User: The target is an HTH hxlR-type domain-containing protein.

Target sequence: MTESELNKAIAPASYALNILAGKWNLKILAVLCSYNEIRYNELKRKVYGITGTMLNQSLKDLIENGIVQRVQYNEVPSRVEYSLTGAGLELIPIFEQLFLWGENQLEKSKS

Starting minibinder sequence: MTEEERFVLKAVFSFFSVIEDIRKSDGSSGAIGELNRRLDEIEEQFEAIKNSPALLLALASALRAQQ

Predicted starting complex, target first:
Amino acid sequence: MTESELNKAIAPASYALNILAGKWNLKILAVLCSYNEIRYNELKRKVYGITGTMLNQSLKDLIENGIVQRVQYNEVPSRVEYSLTGAGLELIPIFEQLFLWGENQLEKSKS
Amino acid sequence: MTEEERFVLKAVFSFFSVIEDIRKSDGSSGAIGELNRRLDEIEEQFEAIKNSPALLLALASALRAQQ
Repeated sequence: MTESELNKAIAPASYALNILAGKWNLKILAVLCSYNEIRYNELKRKVYGITGTMLNQSLKDLIENGIVQRVQYNEVPSRVEYSLTGAGLELIPIFEQLFLWGENQLEKSKS
Repeated sequence: MTEEERFVLKAVFSFFSVIEDIRKSDGSSGAIGELNRRLDEIEEQFEAIKNSPALLLALASALRAQQ
């Protein structure tokens, strides 16, 4: 397999992992999986050890990749909430299906 | 099953398990803090997969098998 052919074969998985494996991204996603929506300061408190600068950068990356959404509610004072997009929520069943696939492969491996 | 497939499946199993444990635990700051060490390990595993063409191929193959 040429390097070019290998790169094409793994590019989709590499893209997905670049989103998931960012230093804080996995922890942010784990918190967002537990909440329908969450405010910035509460999210920051729940991601152990993150600074505001790191959270801002991670949220920017996740929003630009279409995984997280920022919604501003038209209230006084204004309320901003973060949540997973539909694309972000689709990650959960994908990992569940990989889990089930792995169980089936392990079961077939038993002698 | 190859060692690459085993590594990928272990990382995926660990992540899914942590997500389910967080959901069961009500998402409190103490509960998420308790699970942070597991998430650090999973992050290291995902980083290893990201940096290895062989592990990436194993993950890509597993994802395609589920479609």

Expert: All structures and affinity changes here come from a model's prediction of each variant's interface, not from measurement.

User: What does L56→K do in the binder's third helix?

Expert: It lowers predicted affinity. Leucine rests against target I10, A13, S14 and L17, whereas the lysine mutant cannot be placed reliably. A charge probably suits this largely nonpolar patch poorly. The starting design remains the current lead.

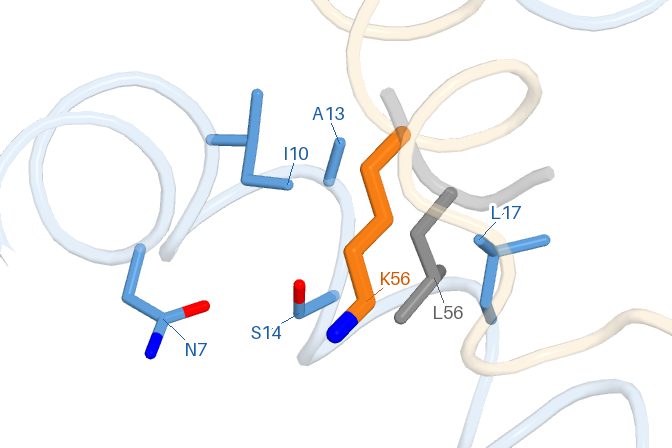
L56→K near target I10, A13, S14 and L17, with the old side chain gray, the new one orange and target residues blue. These views use one predicted model apiece and draw its polar contacts as dashes; the text follows the consensus of the predictions, so the two can differ.

User: And S28→Q, in a binder loop?

Expert: Predicted affinity is essentially unchanged. Neither serine nor glutamine keeps a steady hold on the target, and S28 stays.

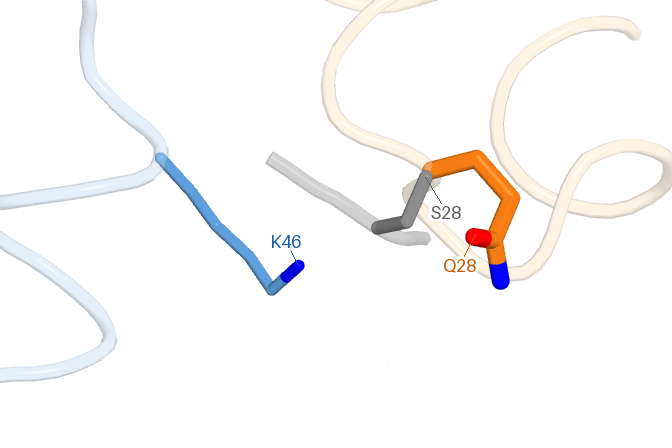
S28→Q with target K46.

User: What about F16→R in the first helix?

Expert: The mutant is predicted to bind about as well as the current lead. Both side chains lie against target E96 and F99. Arginine adds a salt bridge to E96, perhaps offsetting the loss of the aromatic ring, but is not adopted.

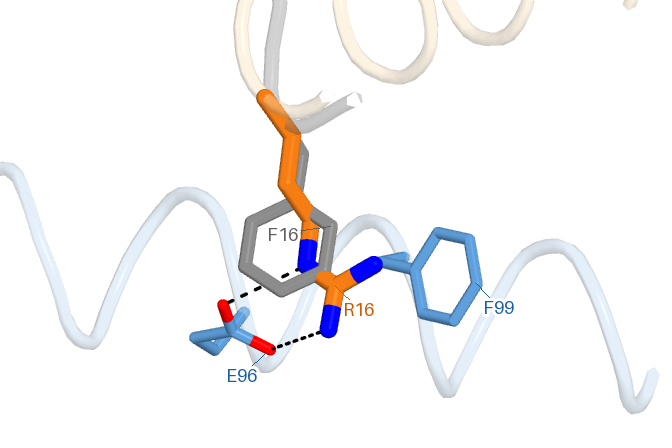
F16→R beside target E96 and F99.

User: How does K50→L fare in the second helix?

Expert: It leaves predicted affinity level. Leucine retains lysine's contacts with target L17 and N18 and also reaches S14, while binder F13 and L56 lose some packing. K50 stays.

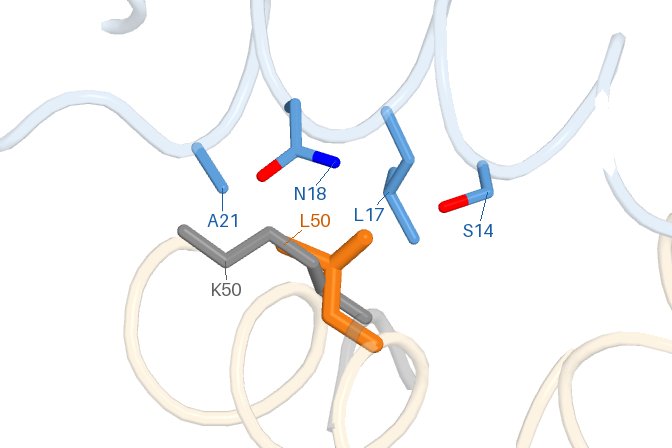
K50→L with target S14, L17, N18 and A21.

User: And E43→N, on the same helix?

Expert: Predicted affinity is higher, making this the current lead. Glutamate only grazes target A21, G22, K23 and L26. Asparagine hydrogen-bonds to the G22 backbone and settles against L26. Its shorter, neutral amide can donate hydrogen bonds as well as accept them, which may suit this target loop.

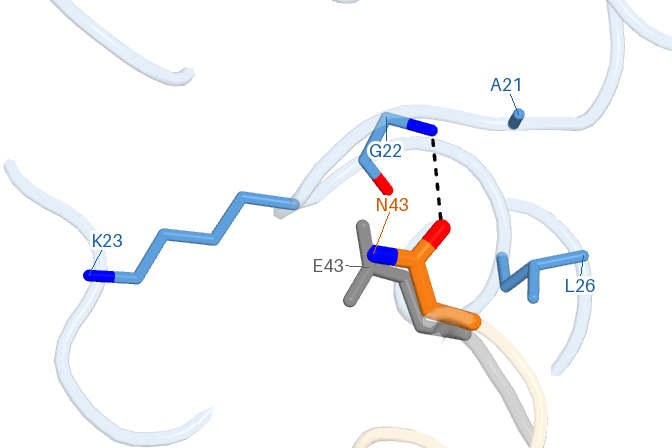
E43→N near target A21, G22, K23 and L26.

User: What happens with F46→T, a turn farther along?

Expert: Predicted affinity is much lower, so F46 stays. Its ring contacts target L17, L20, L26 and F95, and with threonine the model finds no convincing arrangement. A small, polar side chain probably cannot fill that hydrophobic space.

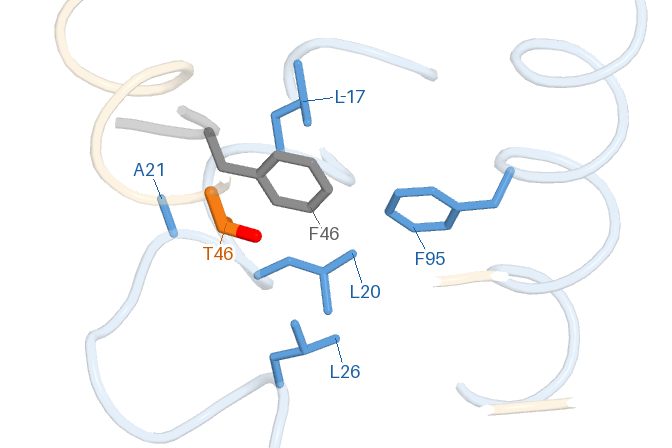
F46→T among target L17, L20, L26 and F95.

User: And L39→D, also in the second helix?

Expert: This mutant has far lower predicted affinity. Leucine lies against target K27 and A30, while aspartate leaves the binding position uncertain. Despite K27's positive charge, this spot seems to need nonpolar packing, which lysine's long stem can support.

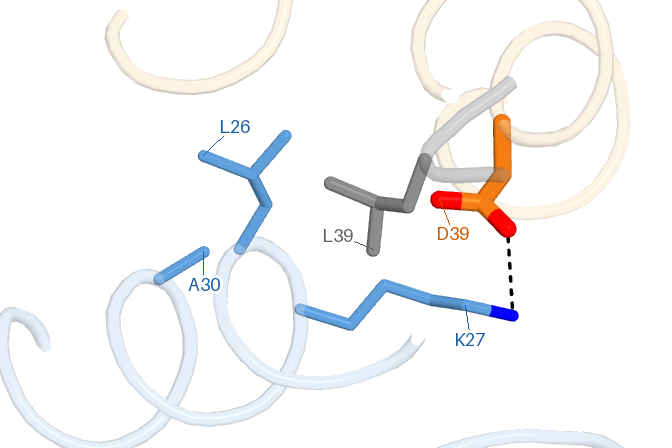
L39→D with target L26, K27 and A30.

User: What does L56→Y do?

Expert: It lowers predicted affinity sharply. Leucine's fit against target I10, A13 and S14 gives way to an unreliable complex. Tyrosine may be too bulky, or its hydroxyl too polar, for this patch.

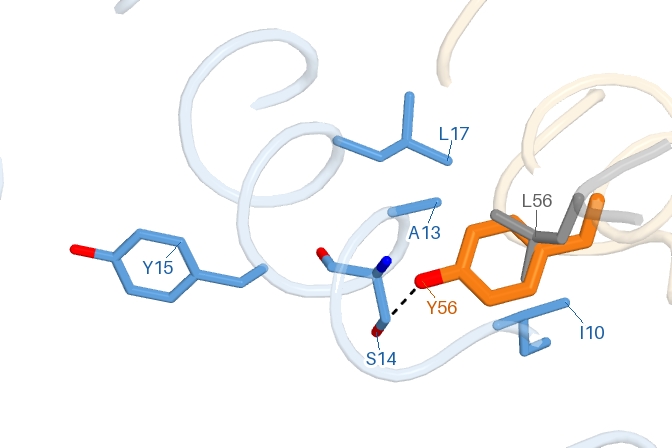
L56→Y near target I10, A13, S14 and L17.

User: What about F13→M/F16→W in the first helix?

Expert: Together they give higher predicted affinity, and both join the current lead. Methionine keeps phenylalanine's contacts with target F99 and G102 and extends to E103 and L106. Tryptophan keeps target F95, E96 and F99 and adds I92. A flexible chain and a broader ring plausibly cover this target helix better, though this mutant cannot separate their contributions.

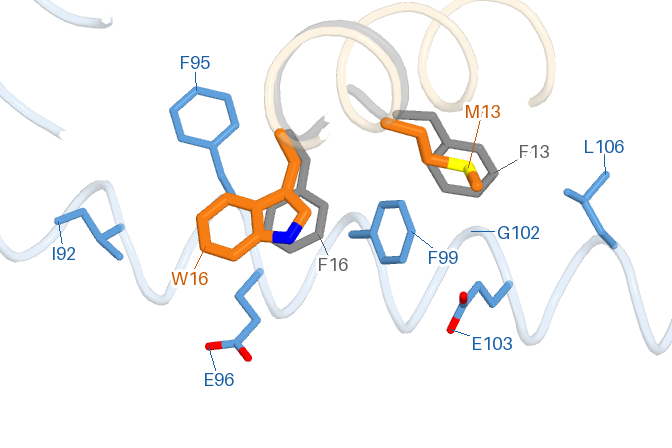
F13→M/F16→W along target I92, F95, F99, E103 and L106.

User: And N36→F/L56→F, in the second and third helices?

Expert: Predicted affinity is lower, and neither is kept. Binder F36 gains packing with target K27, V31, K46 and V47 but forfeits asparagine's hydrogen bonds to the K46 and Y48 backbones. Binder F56 trades target I10 and A13 for L17. Either substitution could be responsible.

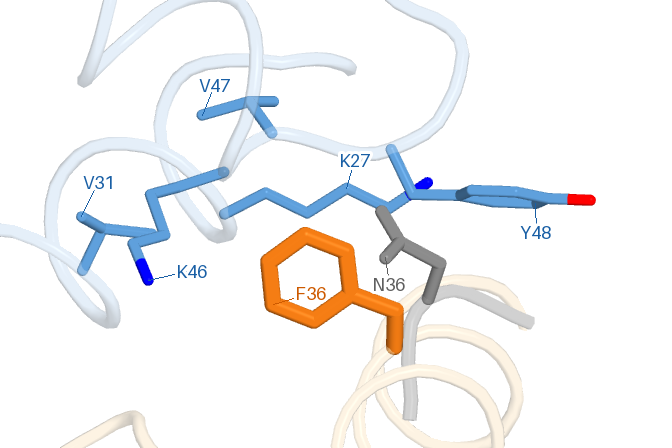
N36→F with target K27, V31, K46, V47 and Y48.

User: How about L56→Q?

Expert: Predicted affinity falls far below that of the current lead. Glutamine touches target I10 and L17 but loses A13 and S14, and binder N43 and E47 lose their hydrogen bonds to target G22. Since glutamine is close to leucine in size, its polarity is a likely problem.

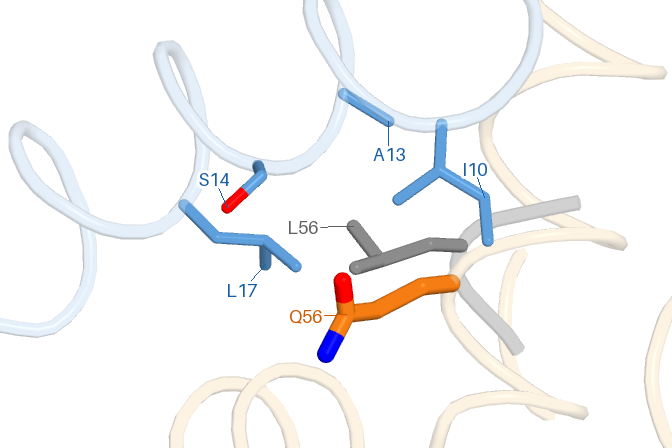
L56→Q beside target I10, A13, S14 and L17.

User: What does I32→W do, early in the second helix?

Expert: It makes little difference to predicted affinity, so I32 stays. Isoleucine just brushes target K46, while tryptophan lies against V31, Y35 and K46. The contacts do not explain why the extra packing brings no gain.

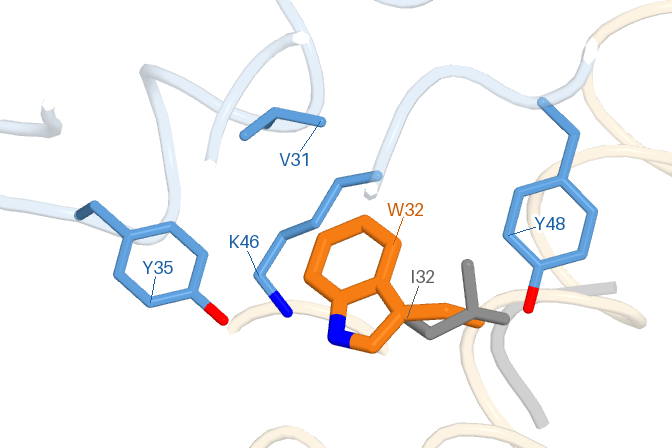
I32→W with target V31, Y35, K46 and Y48.

User: And M13→I/L59→I, in the first and third helices?

Expert: The pair lowers predicted affinity. Binder I13 keeps target F99 but loses G102, E103 and L106, and binder I59 only skims target A13 and L17, where leucine packs. Isoleucine's branching near the backbone may limit its reach at either site.

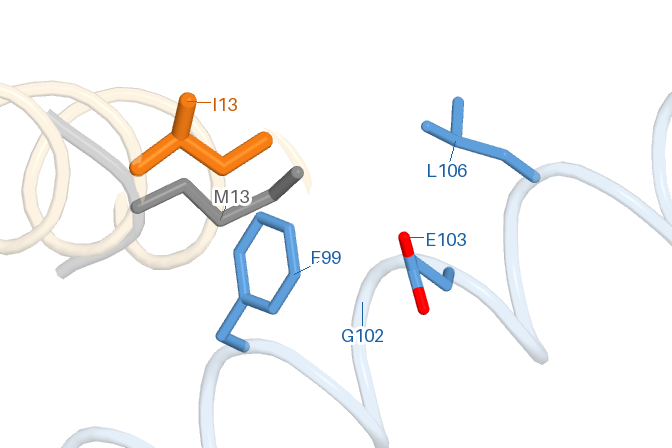
M13→I near target F99, G102, E103 and L106.

User: What about G33→R in the second helix?

Expert: Predicted affinity is much higher, and the mutant becomes the current lead. Glycine has no lasting target contact, whereas arginine reaches target Y48, lying against it and forming a hydrogen bond. Its length and polar tip seem well matched to that loop. Nearby, the backbone of binder G27 gains a hydrogen bond to target R45.

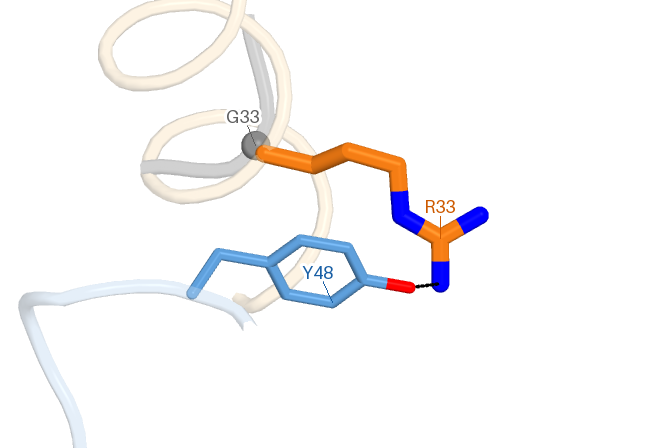
G33→R with target Y48.

User: How does V12→F/L56→Q fare?

Expert: Its predicted affinity is far lower. In the first helix, binder F12 adds target F99 to valine's F95 and L98. Binder Q56 gives up target I10, A13 and S14 for L17. L56→Q alone is very costly in an earlier design, so the effect of V12→F is unclear.

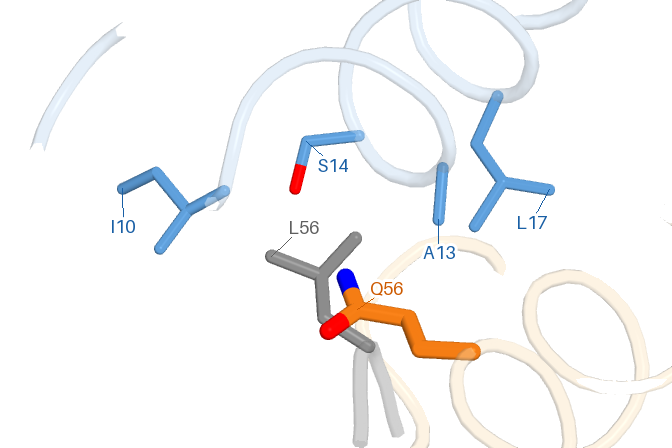
L56→Q with target I10, A13, S14 and L17.

User: And M13→F by itself?

Expert: Restoring phenylalanine makes predicted affinity much lower. The ring retains target F99, G102 and L106 but loses E103, and binder I19, N43 and A65 lose some packing. This shows that methionine matters in the current lead, perhaps because its unbranched chain adapts to the surface.

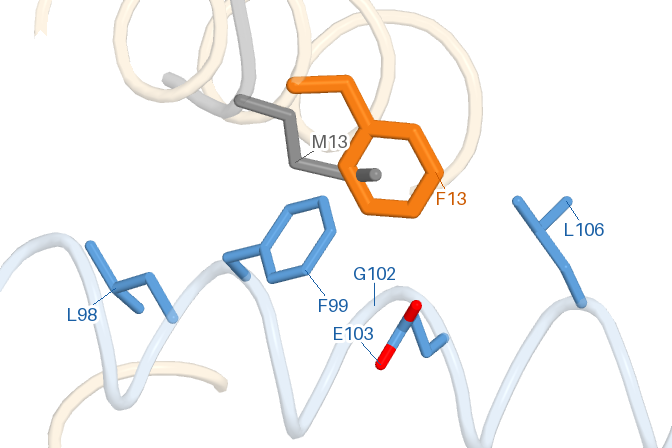
M13→F beside target F99, G102, E103 and L106.

User: What happens with L39→Q?

Expert: Predicted affinity drops steeply. Leucine spans target L26, K27 and A30, while glutamine keeps only K27, and binder R33 loses its hydrogen bond to target Y48. Together with the aspartate mutant, this suggests that polarity, charged or not, fits poorly here.

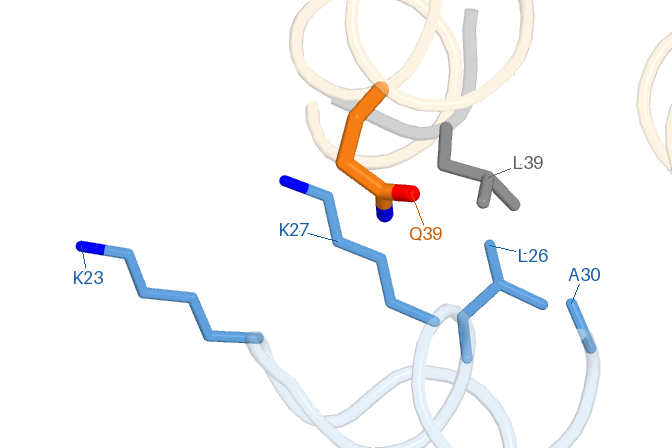
L39→Q near target K23, L26, K27 and A30.

User: What about I22→R/R23→Y, late in the first helix?

Expert: Much lower affinity is predicted, so neither is adopted. In the current lead, I22 contacts target A30 and S34, and R23 touches target S34 and hydrogen-bonds to the C33 backbone. The mutant has no dependable placement, and the loss cannot be assigned to either substitution.

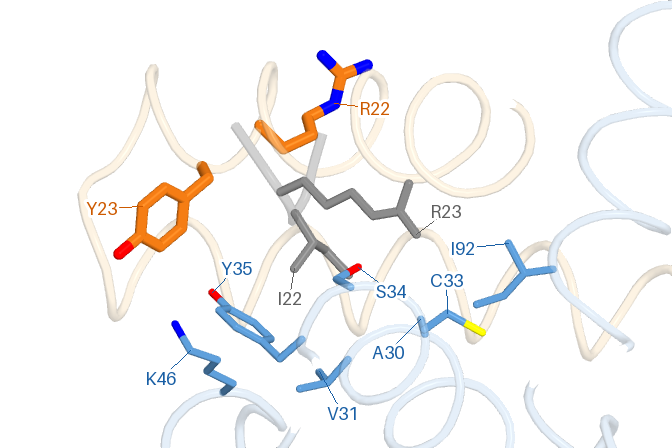
I22→R/R23→Y laid onto the earlier design's pose, near target A30, C33, S34 and Y35.

User: And Q66→I in the third helix?

Expert: This gives higher predicted affinity and is carried into the current lead. Isoleucine keeps glutamine's contacts with target Q97, L98 and W101 and adds I94. A nonpolar side chain probably matches this mostly hydrophobic surface better.

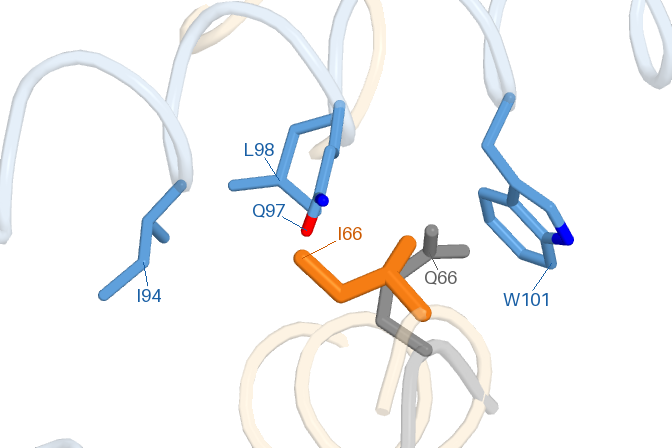
Q66→I with target I94, Q97, L98 and W101.

User: Which design ranks highest overall?

Expert: The one carrying F13→M/F16→W/G33→R/E43→N/Q66→I. Its predicted affinity is far higher than the starting design's, and its interface is modelled with confidence.

Its sequence: MTEEERFVLKAVMSFWSVIEDIRKSDGSSGAIRELNRRLDEINEQFEAIKNSPALLLALASALRAIQ

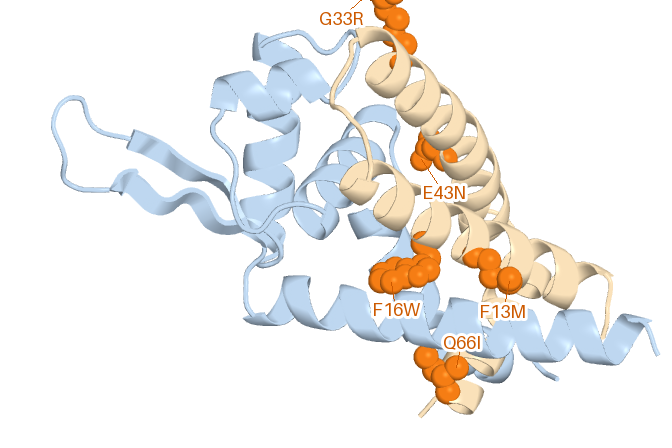
The whole final complex, with the target pale blue, the binder pale orange and side chains that differ from the start as orange spheres.

User: What does this target want from a binder?

Expert: The predictions favor a well-fitted hydrophobic center: binder leucine 39 against target K27 and A30, phenylalanine 46 against target L17, L26 and F95, and leucine 56 against target I10, A13 and S14. Along the target helix spanning I92 to L106, they favor flexible methionine at binder position 13 and nonpolar isoleucine at 66. Tryptophan fits at 16, although its own contribution is not isolated.

At the target's loops, they favor hydrogen-bonding side chains: binder R33 for target Y48, binder N43 for the target G22 backbone, and possibly binder N36 for the target K46 and Y48 backbones.

They disfavor polar or charged residues at binder positions 39 and 56, tyrosine at 56, a small polar residue at 46 and phenylalanine at 13. They also argue for caution in replacing binder I22 and R23 together, and show no gain from the added packing at positions 32 and 50.